A nanobody against an HTH domain-containing protein

The starting design was a 123-residue nanobody that sat against a mostly helical face of an HTH domain-containing protein from an unclassified Halomarina.

Target sequence: MALGDTSRRTVEVYVRSLTPGYELRGQEEVLERLRACAGTGEIDGYDLYVWGSGIDPESRAAQTKFGRFVLDRLDLFGRWAKRAGAELDFCFPTCARHSTVTGESFVCVEFPSVTLVEFEDDRVSHVAPCHRGGDHVTVRSRLKTLESATV

Starting nanobody: QVQLQESGGGLVQAGGSLRLSCTTSGLSDDIYAVSWFRQAPGEEREFVGAISFMGFLRDYADSVKGRFTISRDNAKNTFYLQMNSLKTEDTAVYYCAASENRSYWNPDDIDYWGQGTQVTVSS

Here is the predicted structure of the unmutated complex.
């Protein structure tokens, strides 16, 4: 008998830091809701990553094992956005920076306070926050969608 | 269909610079990276460097780090290899390549190849 094999649905959550403060409460709400979704089966699991406030792809930090992982993920997110007709630019702004010490110019990617990425198996199925059709798609709107999947 | 076409090869003096172009068509979001390889006579194809499809991850062979830079022009579907401080050892046919997997440094895992462009560095 050929049974339908449901795809594995997982989530990756990215945050700037875990330093105590006002932003931590928002992060804790997201994690608590994801934990509940995993417990009730809407998702098969989630992982948390702390990636800082941004990354310069040409920096020494980008050359580390974790930095290269971040760059790989940003590439995956960009590929998803192109495929889905979504725009990441407003939520992941880029900027040029100039070091007066070294005379070098940098182009960096700045991260939102929380990023939520949904996977089906090993393929990105959604990135938030983003814009689609001019609408701002938030992390909280995606959480609501995940929580509704079983009802 | 995926097509890759290199251009910009030629003769250059040691210490000089040259920029190679790889014009692409038919690349899909299944492509993980665009790579440059080179092959001198009687040798195997050697990895030079790569850029991920969206451009965030760049990788270079140790022999060219600090001298070569890979970039992408998003508007033109064109990838570039800027070669500076050229040495006679850089003389080779240079190939643009595309891979659907993360093994972009391994010629056996490349899905698509260009025709190649000759770079000759004279002393």
């Amino acid at each position: 008998m050929a049974l339908g094999d449901t795809s594995r649905r997982t989530v990756e959550v990215y945050v700037r830091s875990l330093t105590p403060g006002y932003e931590l409460r928002g992060q804790e709400e997201v994690l608590e809701r994801l934990r509940a979704c995993a417990g009730t089966g809407e998702i098969d699991g989630y992982d948390l990553y702390v990636w800082g406030s941004g990354i310069d792809p040409e920096s020494r930090a980008a050359q580390t094992k974790f930095g290269r992982f971040v760059l790989d993920r940003l590439d995956l997110f960009g590929r998803w956005a192109k495929r889905a007709g979504a725009e990441l630019d407003f939520c992941f702004p880029t900027c040029a920076r100039h070091s007066t010490v070294t005379g070098e110019s940098f182009v960096c990617v700045e991260f939102p306070s929380v990023t939520l990425v949904e996977f089906e198996d090993d393929r990105v199925s959604h990135v938030a926050p983003c814009h689609r059709g001019g609408d701002h798609v938030t992390v909280r709107s995606r959480l609501k969608t995940l929580e509704s999947a079983t009802v | 269909q995926v097509q890759l076409q290199e251009s910009g090869g030629g003769l250059v003096q040691a210490g000089g610079s040259l920029r190679l172009s790889c014009t692409t068509s038919g690349l899909s979001d299944d492509i993980y990276a665009v790579s440059w390889f080179r092959q001198a006579p009687g040798e195997e194809r050697e990895f030079v460097g790569a850029i991920s499809f969206m451009g965030f991850l760049r990788d270079y062979a140790d022999s060219v780090k600090g001298r070569f830079t890979i970039s992408r022009d998003n508007a033109k579907n064109t990838f570039y290899l800027q070669m500076n401080s050229l040495k006679t050892e850089d003389t080779a046919v240079y190939y643009c390549a595309a891979s659907e997997n993360r093994s972009y440094w391994n010629p056996d895992d490349i899905d698509y190849w260009g025709q190649g462009t000759q770079v000759t560095v004279s002393s």

Numbering runs sequentially along each chain, not by an antibody scheme. The binder's CDR2 loop surrounded target Asp75 with hydrogen bonds and covered target Leu71 and Leu74, while CDR1 and CDR3 reached target Asp72 and nearby arginines. All structures and outcomes here came from computation, not experiment. Each trial mutated the parent sequence, meaning the best binder up to that point.

Trial 1 changed Phe53 to Trp and Leu57 to Met. Phe53 had grazed target Asp75, Arg79 and Lys82, and Leu57 had rested on target Leu71. Predicted binding was greatly reduced. No reliable pose emerged, so the contacts offered no explanation.

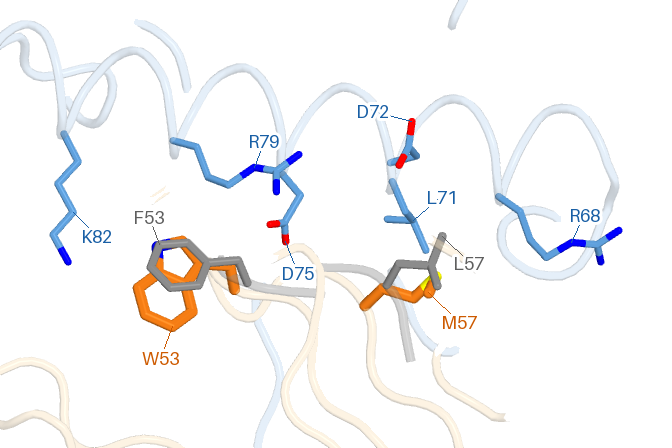
Phe53 to Trp and Leu57 to Met near target Leu71 and Arg79, with old side chains gray, new ones orange and target residues blue. These views use one predicted model apiece and draw its polar contacts as dashes; some don't hold up in repeat predictions, and the text doesn't count them.

Trial 2 changed Ser52 to Pro and Phe56 to Tyr. Both old residues had hydrogen-bonded to target Asp75, Phe56 through its backbone, and the ring had also covered target Leu71, Leu74 and Val109. The pair was predicted to be very damaging. The binder could not be placed reliably, perhaps because proline cannot donate serine's hydrogen bond.

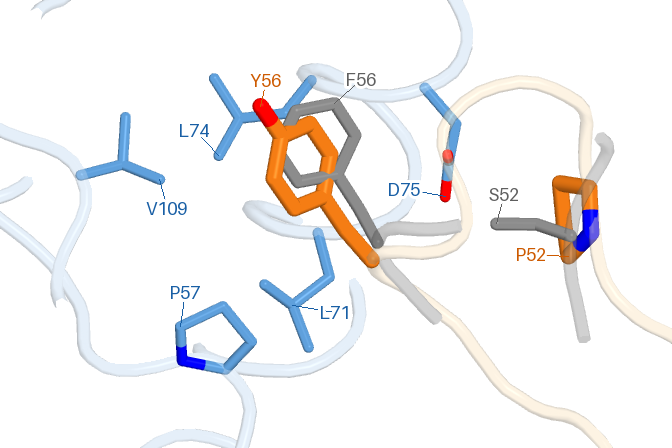
Ser52 to Pro and Phe56 to Tyr near target Leu71, Leu74 and Asp75.

In trial 3, Ser52 to Asp and Asp59 to Ser replaced a hydrogen-bond partner of target Asp75 and a salt-bridge partner of target Arg68. The variant was predicted to bind far worse. Its pose was uncertain, but two neighboring carboxylates would plausibly repel.

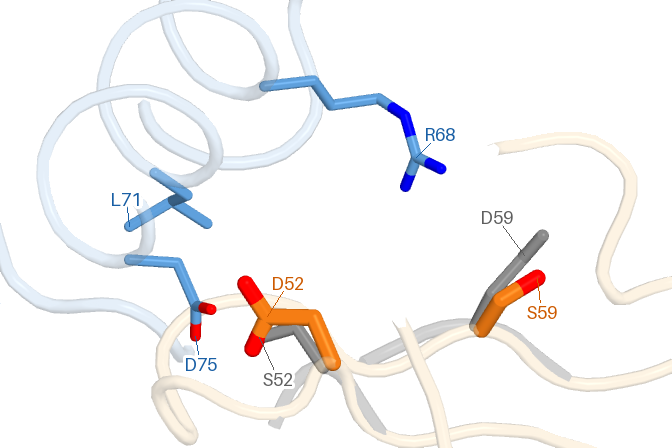
Ser52 to Asp and Asp59 to Ser, overlaid on the earlier pose, near target Arg68 and Asp75.

Trial 4 combined Tyr32 to Lys with Phe53 to Val. Tyr32 had hydrogen-bonded to target Asp72, whereas Phe53 had made only glancing contact. Predicted binding was reduced, and no dependable pose showed whether lysine reached that aspartate.

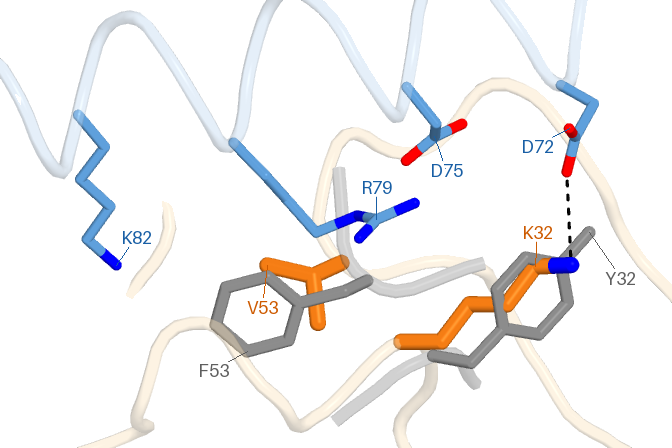
Tyr32 to Lys and Phe53 to Val near target Asp72 and Arg79.

Trial 5 changed Ser52 to Arg and Asp59 to Trp, again replacing partners of target Asp75 and Arg68. This was predicted to destabilize the complex. In a different pose, Arg52 formed a salt bridge with target Asp75 and Trp59 lay against target Glu58. The arginine also approached target Arg79, and that repulsion may have offset the new bridge.

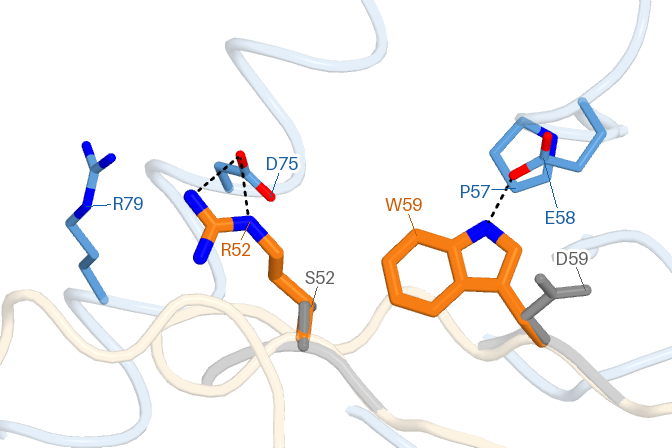
Ser52 to Arg and Asp59 to Trp near target Glu58, Asp75 and Arg79, with the old binder overlaid on the new pose.

Trial 6 changed Asp29 to Phe and Met54 to Leu. Asp29 had touched target Arg83 and made a backbone hydrogen bond to target Arg79. Met54 had lain across target Asp75, Gly78 and Arg79, with a backbone hydrogen bond to the aspartate. Predicted binding was sharply reduced. No clear pose remained; branched leucine may have fitted the helix less well than flexible methionine.

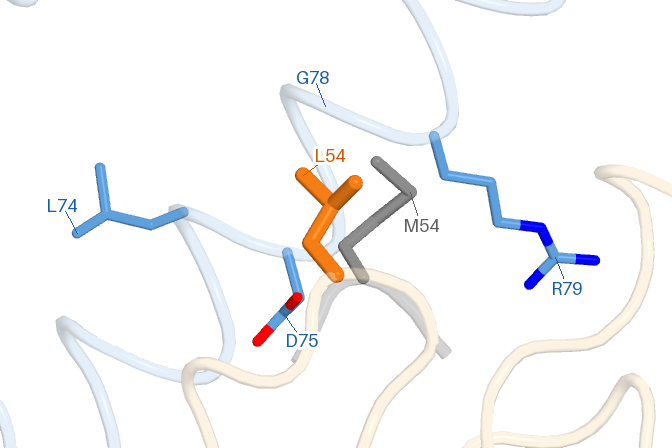
Met54 to Leu near target Asp75, Gly78 and Arg79.

Trial 7 changed Asp29 to Tyr, beside target Arg79 and Arg83, and Arg58 to Lys, at a salt bridge with target Glu58. The pair was predicted to be advantageous, and both mutations entered the parent sequence. Tyr29 lay against target Lys82 and Arg83, with a backbone hydrogen bond to the latter, and Lys58 made one to target Arg68. Binder Asp30 gained a salt bridge to target Arg83, while binder Phe56 lost its backbone bond to target Asp75. A ring resting on long basic side chains may have helped, though neither mutation was tested alone.

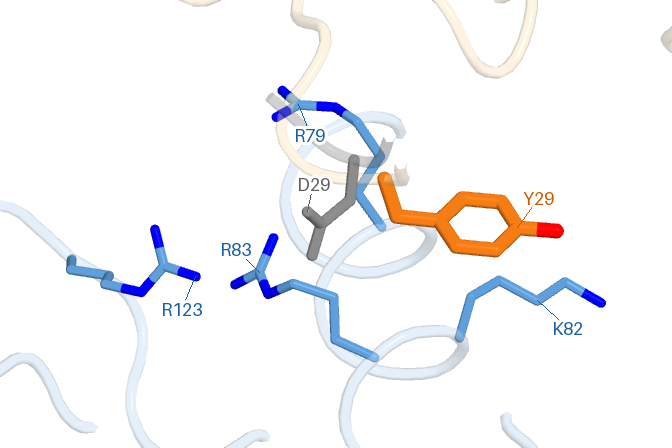
Asp29 to Tyr near target Arg79, Lys82 and Arg83.

Trial 8 changed Gly55 to Arg and Leu57 to Ala. The glycine backbone had bonded to target Asp75, and the leucine had touched target Arg68 and Leu71. The variant was predicted to bind much worse. It had no trustworthy pose, possibly because arginine crowded the loop or alanine left a gap.

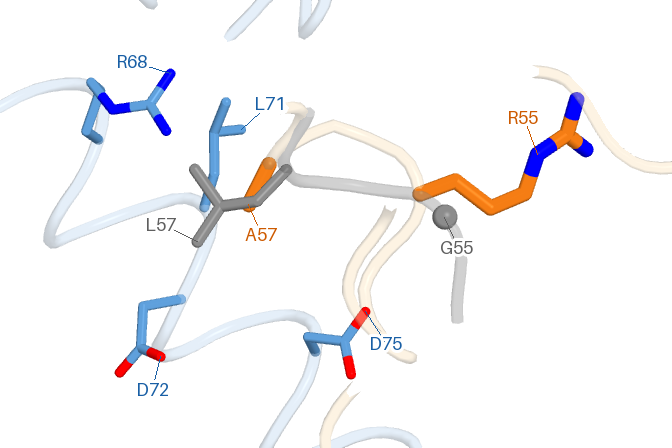
Gly55 to Arg and Leu57 to Ala, overlaid on the earlier pose, near target Leu71 and Asp75.

In trial 9, Tyr32 to Arg and Phe53 to Tyr altered residues contacting target Asp72 and Arg79, respectively. Predicted binding was essentially unchanged, and the parent sequence was kept. Tyr53 still touched target Arg79. Arg32 formed a salt bridge with target Asp72, while binder Arg102 lost both its own bridge there and its unfavorable approach to target Arg73, suggesting a roughly even trade.

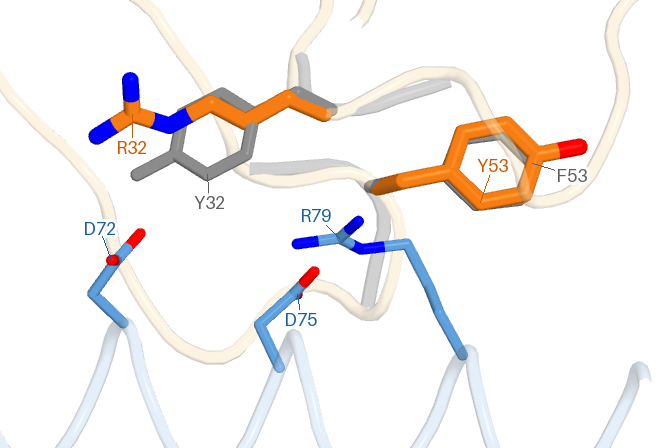
Tyr32 to Arg and Phe53 to Tyr near target Asp72 and Arg79.

Trial 10 changed Tyr29 to Asp and Met54 to Arg. Tyr29 had leaned on target Lys82 and Arg83, and Met54 on target Asp75, Gly78, Arg79 and Lys82. The mutations were predicted to destabilize the complex severely. The pose was unresolved, but lost ring packing or added positive charge near target Arg79 could have been responsible.

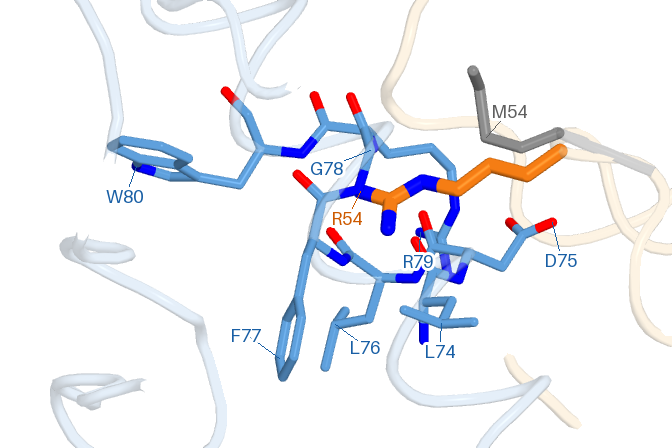
Met54 to Arg, overlaid on the earlier pose, near target Asp75, Gly78 and Arg79.

Trial 11 paired Phe56 to Tyr with Leu57 to Arg. Phe56 had covered target Leu71, Leu74 and Asp75, and Leu57 had met target Arg68 and Leu71. Predicted binding was greatly reduced. No convincing pose appeared; arginine probably suited neither of leucine's neighbors, one positive and one nonpolar.

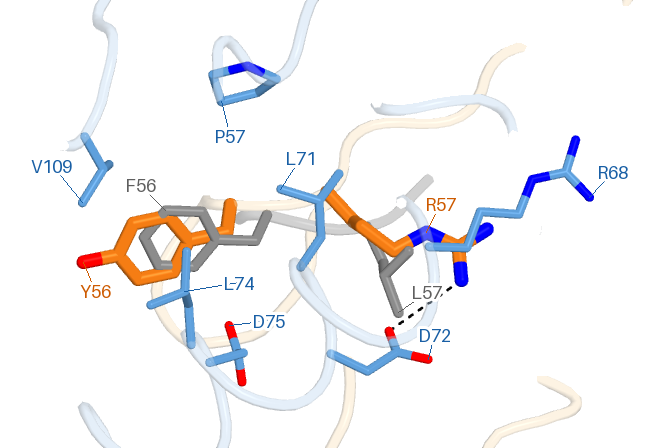
Phe56 to Tyr and Leu57 to Arg near target Arg68, Leu71 and Leu74.

Trial 12 changed Tyr32 to Leu and Ser52 to Asn, replacing hydrogen-bond partners of target Asp72 and Asp75. This was predicted to be highly damaging. The placement was uncertain, but leucine has no polar group, and asparagine may have been too large for serine's site.

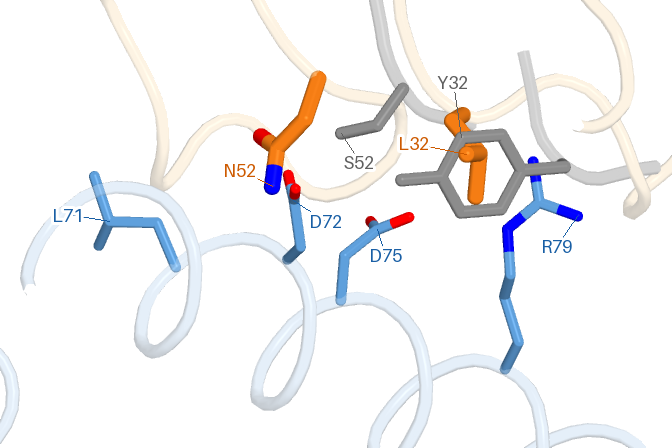
Tyr32 to Leu and Ser52 to Asn near target Asp72 and Asp75.

Trial 13 combined Gly55 to Arg, at a backbone bond to target Asp75, with Phe56 to Tyr, over target Leu71 and Leu74. The variant was predicted to bind far worse. As in trial 8, no reliable pose emerged, consistent with little room for a side chain at binder position 55.

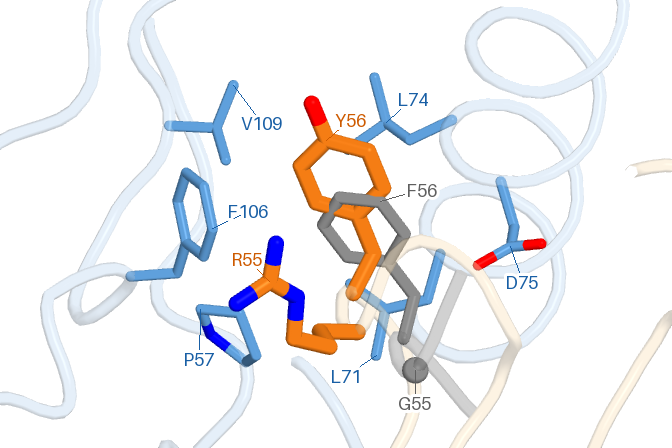
Gly55 to Arg and Phe56 to Tyr near target Leu71, Leu74 and Asp75.

Trial 14 changed Phe53 to Leu and Phe56 to Tyr. The first ring had rested on target Arg79, the second on target Leu71, Leu74 and Asp75. Predicted binding was improved, and both mutations joined the parent sequence. The new residues kept the same partners, and binder Tyr32 lost its packing against target Asp72 but kept its hydrogen bond, so the contacts did not explain the gain. The result did suggest that the earlier losses involving Tyr56 owed more to the accompanying mutations.

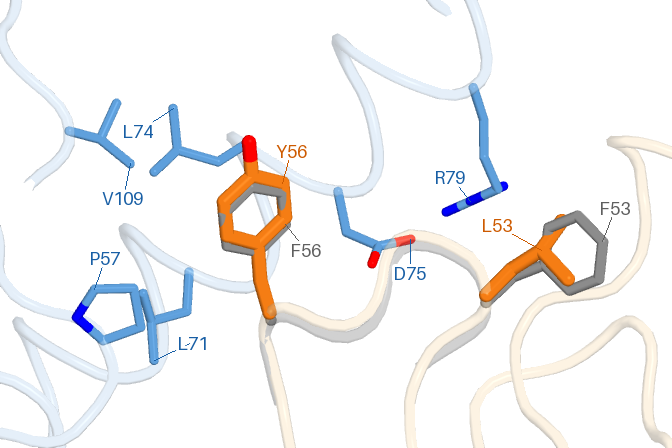
Phe53 to Leu and Phe56 to Tyr near target Leu71, Leu74 and Arg79.

Trial 15 changed Asp30 to Leu and Ser52 to His. Asp30 had formed salt bridges with target Arg83 and Arg123, and Ser52 had bonded to target Asp75. The pair was predicted to destabilize the complex strongly. No firm pose remained; leucine cannot make those bridges, and histidine may have crowded the loop.

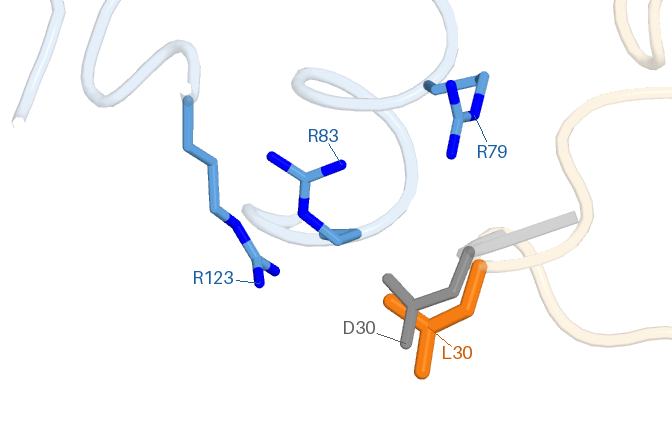
Asp30 to Leu near target Arg83 and Arg123.

Trial 16 changed Leu57 to Tyr and Arg102 to Gln. Leu57 had touched target Arg68, Leu71 and Asp72, while Arg102 had bridged to that aspartate, close to target Arg73. Predicted binding was much reduced. The pose was unclear, leaving added bulk and lost charge as possible causes.

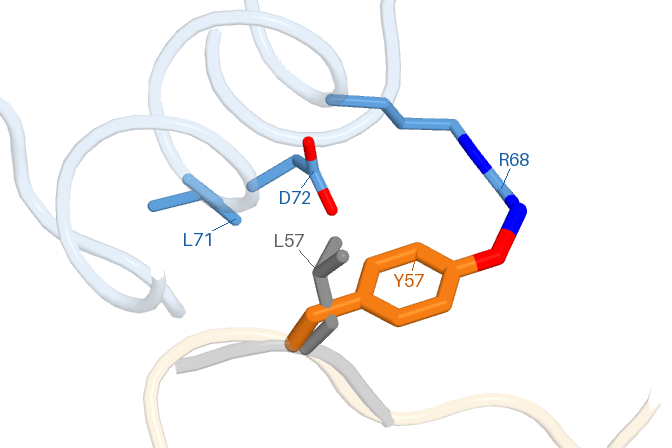
Leu57 to Tyr near target Arg68, Leu71 and Asp72.

Trial 17 changed Tyr29 to Phe and Tyr104 to Asn. Tyr29 had lain on target Lys82 and Arg83, and Tyr104 had only brushed target Arg68. The mutations were predicted to be very damaging. The binder had no dependable placement, and the old contacts did not explain so large a loss.

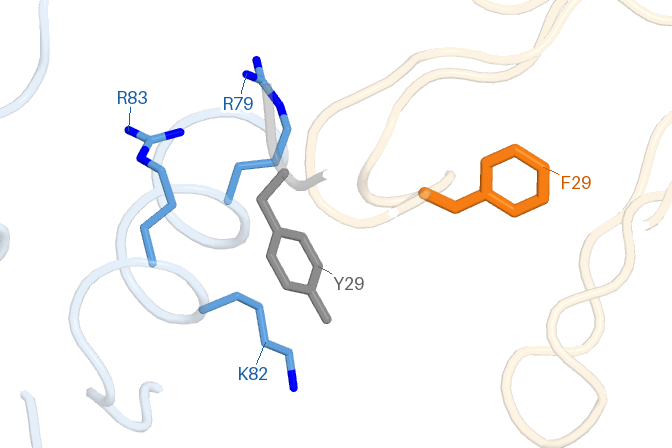
Tyr29 to Phe, overlaid on the earlier pose, near target Lys82 and Arg83.

The best design came from trial 14 and carried Asp29 to Tyr, Phe53 to Leu, Phe56 to Tyr and Arg58 to Lys. It was predicted to bind far better than the starting design, with moderate confidence in its modelled interface.

Final nanobody: QVQLQESGGGLVQAGGSLRLSCTTSGLSYDIYAVSWFRQAPGEEREFVGAISLMGYLKDYADSVKGRFTISRDNAKNTFYLQMNSLKTEDTAVYYCAASENRSYWNPDDIDYWGQGTQVTVSS

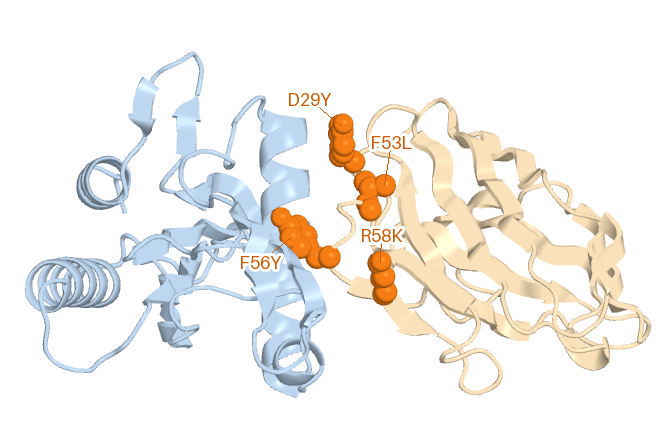
The final complex, with the target pale blue, the binder pale orange and the mutated side chains as orange spheres.

The predictions favor a binder centered on target Asp75, holding it with a small Ser52 and the backbones of Met54 and Gly55. Beside these, they favor an aromatic ring at binder position 56 over target Leu71 and Leu74, leucine at 57 against target Leu71, and nonpolar side chains at 53 and 54 along target Arg79. At the edges, the favored design sets Tyr29 against target Lys82 and Arg83, Asp30 against target Arg83 and Arg123, Lys58 by target Glu58, and Tyr32 and Arg102 at target Asp72. The predictions argue against replacing binder Ser52 or Leu57, putting arginine at 54 or 55, or removing the charge at 30. Because every mutation came in a pair, these single-position preferences remain inferences.